The target was a bacterial DUF4160 domain-containing protein.

Target sequence: MGKLIRFLYYQISFVVFSADINEKRRHIHAVCGTKNAKLCKFWIEKNGKNDTELVYNYGFSQKELTTIEKLINENYETINKQLDIFYNGKQVKSIKI

Starting nanobody sequence (numbered sequentially): EVQLVESGGRLVRTGGSLRLSCAASGFTFSRYMNGWFRQAPGKEREVVAAIDSSGSDSWHADFVKGRFTISRDNAKNTVYLQMNSLKPEDTAVYYCAAFESSDSSISYSYWGQGTQVTVSS

All structures and binding effects were computed predictions rather than measurements.

## Candidate 1

M33S replaced a CDR1 methionine resting against target Phe17, and S105T replaced a CDR3 serine that grazed target Arg25, Trp43 and Glu53. The edited binder was predicted to underperform its parent, the starting design. No reliable pose emerged, but serine may have been too short to cover Phe17.

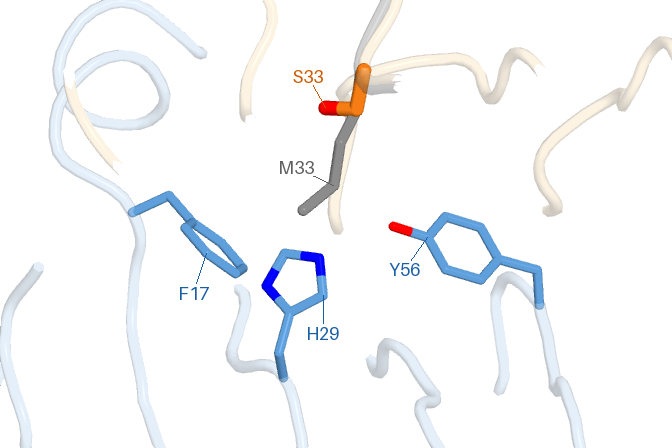
M33S laid onto the parent's pose, with the old side chain gray, the new one orange and target Phe17, His29 and Tyr56 blue. In every panel, a dashed line is a polar contact in that particular model; the discussion ignores those that don't recur across predictions.

## Candidate 2

D52T altered CDR2 Asp52, which contacted target Phe17 and Ala19 and hydrogen-bonded to the latter's backbone. S101D altered a CDR3 serine that brushed target Glu23 and Lys41. This variant was expected to bind less avidly than the parent. Its placement was uncertain. Threonine may have lost the hydrogen bond, or Glu23 may have repelled the new aspartate.

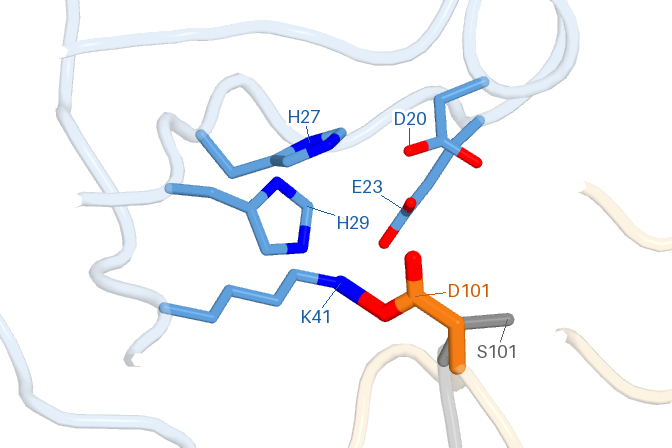
S101D with target Asp20, Glu23, His27, His29 and Lys41.

## Candidate 3

S101D was next paired with D57S. In CDR2, Asp57 lay against target Met1, Phe17 and Ser18, hydrogen-bonding to the Met1 and Ser18 backbones and the Ser18 side chain. The predicted binding outlook was negative. The complex could not be modelled confidently, but a serine hydroxyl was unlikely to replace all of the carboxylate's bonds.

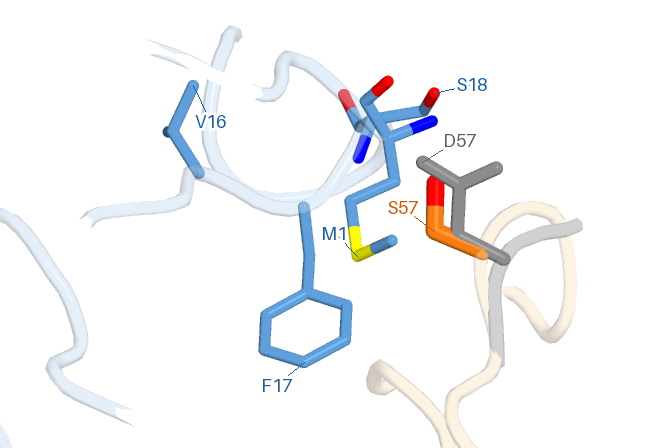
D57S laid onto the parent's pose, with target Met1, Phe17 and Ser18.

## Candidate 4

S104I and S105Q enlarged two CDR3 serines that skimmed target Trp43, the second also approaching target Arg25 and Glu53. Adding these edits was predicted to weaken binding. No dependable contacts could be assigned, though the space beside Trp43 may have suited small side chains.

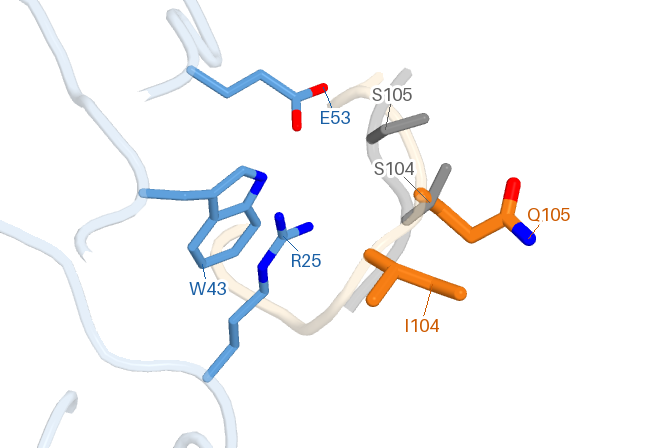
S104I and S105Q laid onto the parent's pose, with target Arg25, Trp43 and Glu53.

## Candidate 5

M33Y replaced the methionine on target Phe17, while S58I replaced a CDR2 serine in marginal contact with target Met1 and Phe17. The computed outcome was a less stable complex, with no well-defined pose. As neither serine nor tyrosine had helped at binder position 33, methionine's flexible, nonpolar chain may have fitted better, although neither edit was isolated.

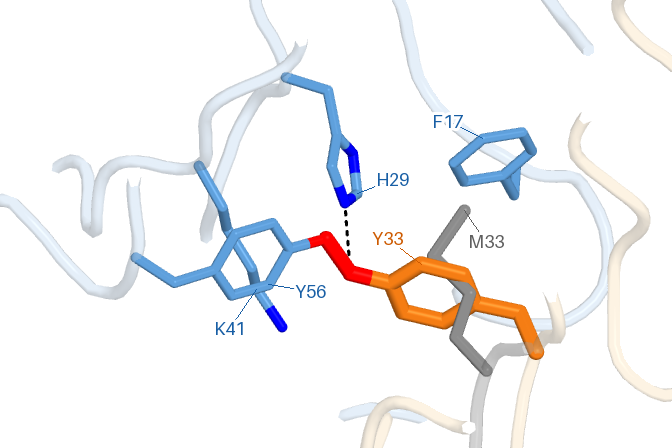
M33Y with target Phe17, His29, Lys41 and Tyr56.

## Candidate 6

M33Y and D52F placed aromatic rings at two positions contacting target Phe17, removing the carboxylate bonded to target Ala19. The binder carrying both fell short of the parent in predicted binding. Its pose was unresolved; crowding around Phe17 and loss of the hydrogen bond were both plausible causes.

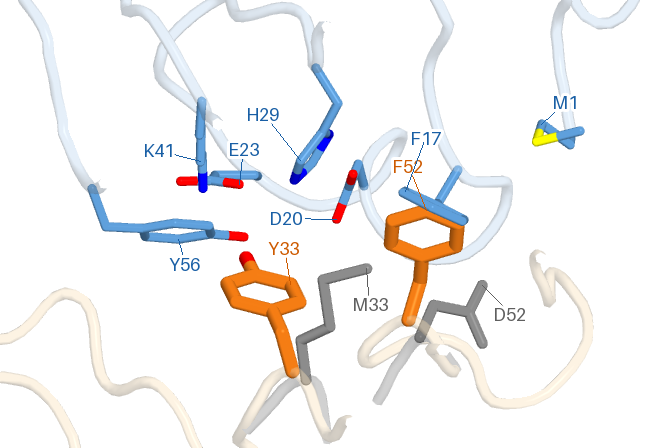
D52F and M33Y laid onto the parent's pose, with target residues including Phe17, His29 and Tyr56.

## Candidate 7

S102G and I106P both lay in CDR3, where Ser102 lightly touched target Glu23 and Trp43 and Ile106 made no consistent target contact. The variant was expected to bind more avidly than the parent and replaced it. Binder Gly102 only grazed Trp43 and Pro106 had no steady partner, so contacts did not explain the gain. Glycine's flexibility or proline's rigidity may have favored a suitable loop shape.

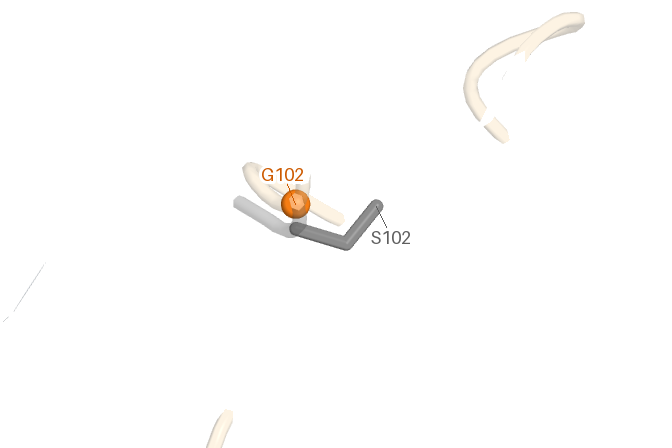
S102G, with no target residue near enough to be drawn.

## Candidate 8

D57L replaced the aspartate hydrogen-bonded to target Met1 and Ser18, and S109D replaced a CDR3 serine that now only brushed target Tyr58. The predicted outlook was strongly negative, and no trustworthy pose was found. Leucine's side chain cannot form hydrogen bonds, a likely liability here, and a charge beside Tyr58 may have added to the cost.

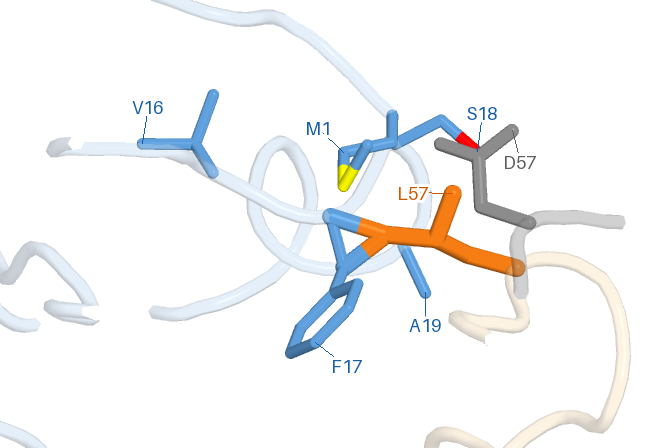
D57L with target Met1, Phe17, Ser18 and Ala19.

## Candidate 9

S53V in CDR2 and S107Y in CDR3 replaced serines in slight contact with target Ala19 and Val55, respectively. Adding them was predicted to make binding much weaker. The binder could not be placed reliably, but tyrosine's bulk may have held CDR3 away from the target strand carrying Val55.

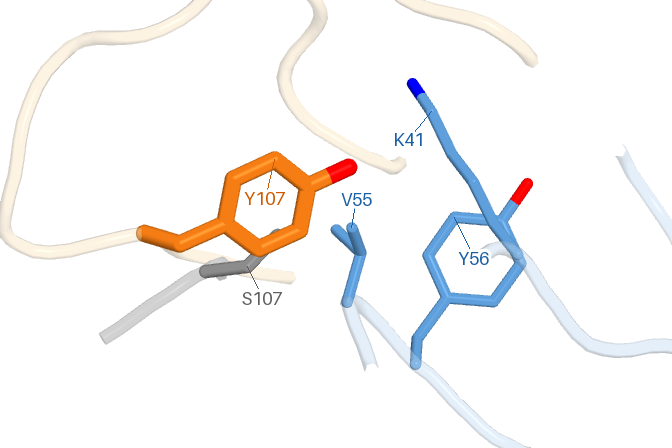
S107Y with target Lys41, Val55 and Tyr56.

## Candidate 10

D57E lengthened the acid bonded to target Met1 and Ser18, while S101T added a methyl group near target Glu23 and Lys41. The pair was computed to destabilize the complex, whose geometry remained uncertain. Every replacement of binder Asp57 had accompanied a loss, suggesting that reach mattered as well as charge, though each came with a second edit.

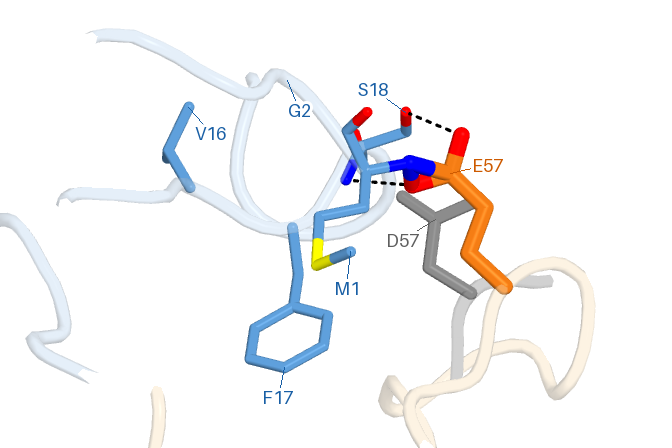
D57E with target Met1, Gly2, Phe17 and Ser18.

## Candidate 11

S53T changed the serine grazing target Ala19, and E100I replaced a CDR3 glutamate with no persistent target contact. This binder was predicted to outperform the parent, and both edits were carried forward. Binder Thr53 still only grazed Ala19, and Ile100 remained unengaged. Elsewhere, binder Glu46 gained a hydrogen bond to the target Asn36 backbone and binder Trp59 met target Met1, so the benefit may have been indirect.

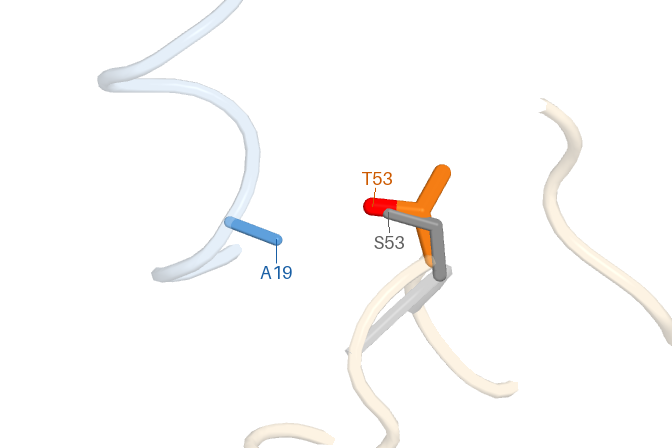
S53T with target Ala19.

## Candidate 12

I100D and Y108E introduced acids at two CDR3 positions lacking steady target contacts. The variant was expected to bind far more avidly and became the parent.

Binder Asp100 lay against target Lys41 and Tyr56 and formed a salt bridge with the lysine, despite the like charge of target Glu23 nearby. Binder Glu108 found no regular partner. Along CDR3, Ser105 gained a hydrogen bond to target Glu53, and Ser107 a backbone-to-backbone bond with target Val55. Framework Glu46 lost its bond to target Asn36, and framework Val47 lost a backbone bond to target Ala37 and contact with target Lys38.

The salt bridge plausibly anchored the loop, with the short aspartate positioning its charge as the original glutamate had not. A contribution from Y108E could not be excluded.

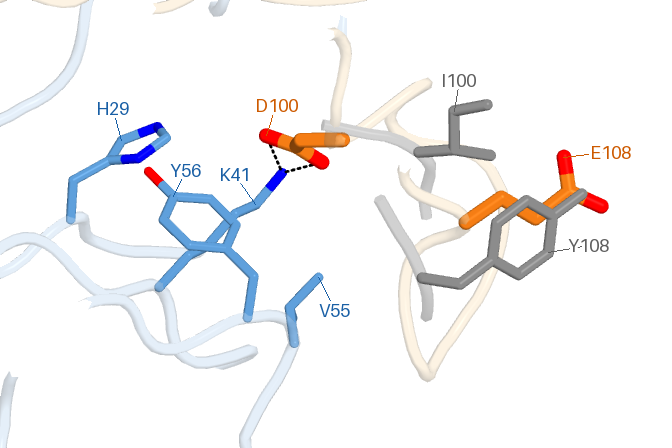
I100D and Y108E with target His29, Lys41, Val55 and Tyr56.

## Candidate 13

S105W replaced the serine now resting on target Trp43 and bonded to target Glu53, while S109Y replaced the one skimming target Tyr58. The predicted binding outlook was sharply negative. No reliable pose was obtained, but the large rings may have dislodged CDR3 and broken the Glu53 bond.

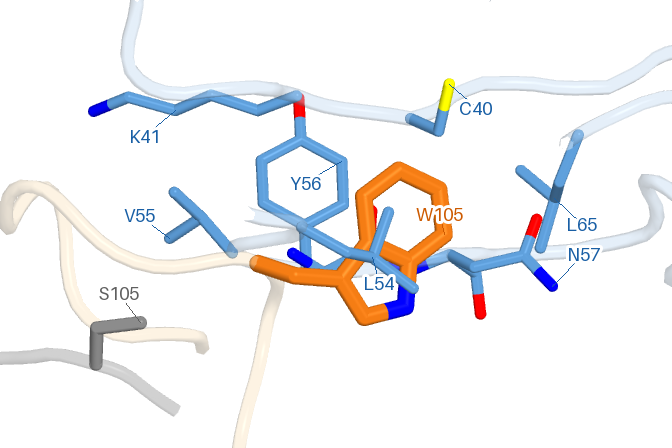
S105W laid onto the parent's pose, with target residues including Lys41, Val55 and Tyr56.

## Candidate 14

D52E lengthened the aspartate bonded to target Ala19, and D100Y removed the one paired with target Lys41. Together they were predicted to weaken binding greatly. Binder Glu52 still contacted target Phe17 and Ala19 but lacked the hydrogen bond, and binder Tyr100 merely brushed target Tyr56. Binder Met33, Trp59 and Phe99 also lost contact with target His29, Cys32 and Leu39, respectively. New contacts by binder Val47 and Trp59 apparently could not offset the loss of two polar anchors.

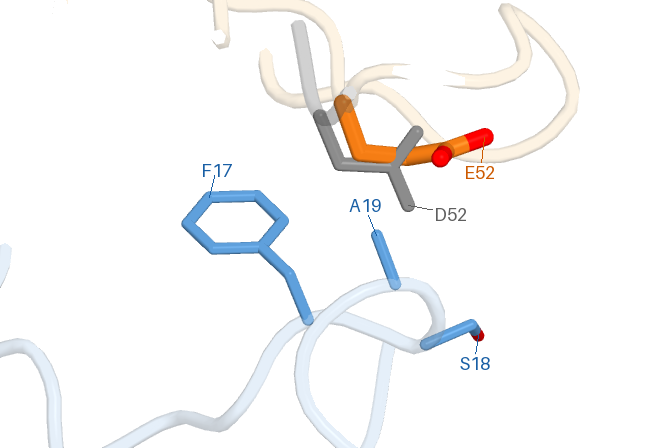
D52E with target Phe17, Ser18 and Ala19.

## Candidate 15

T53S and G102S restored two starting serines, at positions lightly touching target Ala19 and target Glu23 and Trp43, respectively. The computed outcome was a destabilized complex. Those light contacts persisted, but binder Met33 and Phe99 lost target His29 and Leu39, while framework Glu46 and Val47 gained contacts along target Asn36 to Lys38. This suggested a shift in how the binder sat, attributable to neither edit alone.

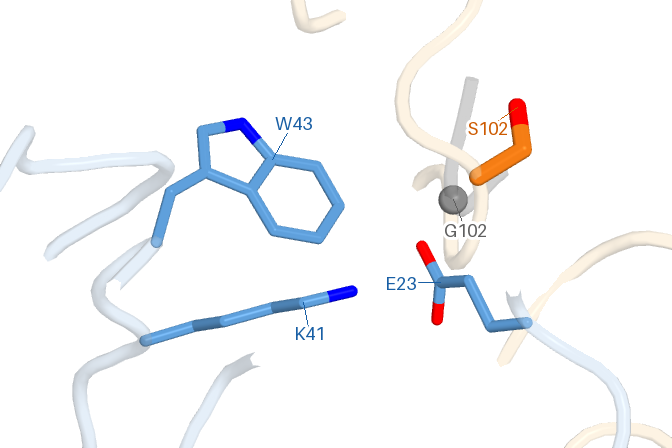
G102S with target Glu23, Lys41 and Trp43.

## Candidate 16

D52I removed the carboxylate bonded to target Ala19, and W59Y shrank a CDR2 ring system spanning target Phe17, Val31, Cys32, Gly33 and Ala37. The resulting binder was predicted to fall far below the parent. Its pose was indeterminate, but isoleucine could not supply the hydrogen bond, and tyrosine probably covered less of this largely nonpolar patch.

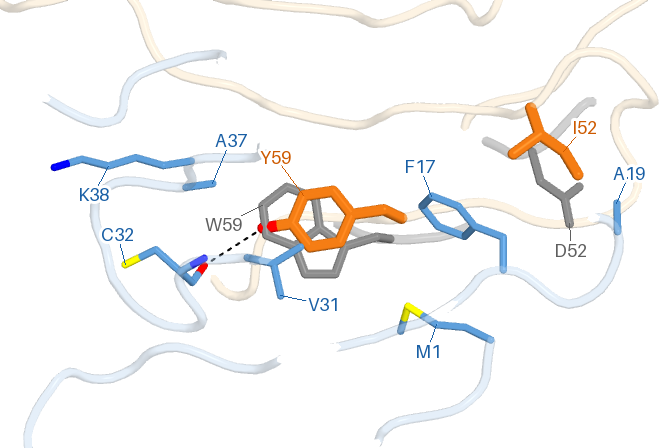
W59Y and D52I with target residues including Phe17, Ala19, Val31 and Ala37.

## Final design and target preferences

Candidate 12 was the best overall, with a confidently modelled interface and far better predicted binding than the start. It carried S53T, E100D, S102G, I106P and Y108E.

Final sequence: EVQLVESGGRLVRTGGSLRLSCAASGFTFSRYMNGWFRQAPGKEREVVAAIDTSGSDSWHADFVKGRFTISRDNAKNTVYLQMNSLKPEDTAVYYCAAFDSGDSSPSESYWGQGTQVTVSS

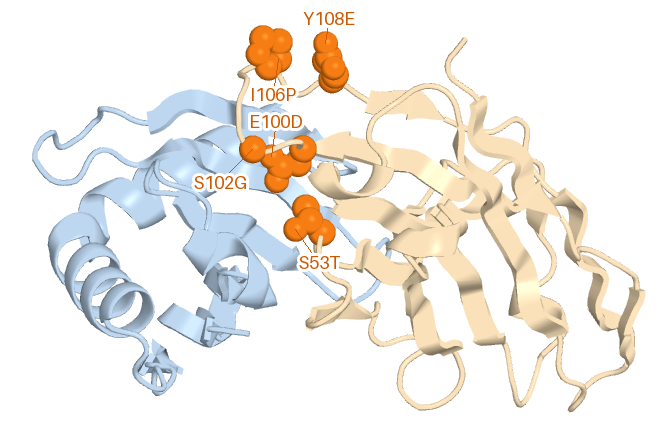
The final complex, with the target pale blue, the binder pale orange and side chains differing from the start as orange spheres.

The predictions favored a binder that covered target Phe17 with nonpolar side chains, Met33 and Trp59, and target Tyr58 with aromatic ones, Phe37, Phe99 and Trp111 (these three were never edited). They favored short acids at three binder positions: Asp52 for the target Ala19 backbone, Asp57 for target Met1 and Ser18, and Asp100 for target Lys41. In CDR3, small residues were preferred along the target's strands, with Ser105 bonding to target Glu53 and Ser107 to target Val55. Binder Thr53, Gly102, Pro106 and Glu108 accompanied gains while making little or no contact.

Because edits always came in pairs, these individual preferences remained inferences. With that caveat, the predictions disfavored lengthening or neutralizing the binder's anchoring aspartates, replacing its Met33 or Trp59, and enlarging the CDR3 serines that faced the target.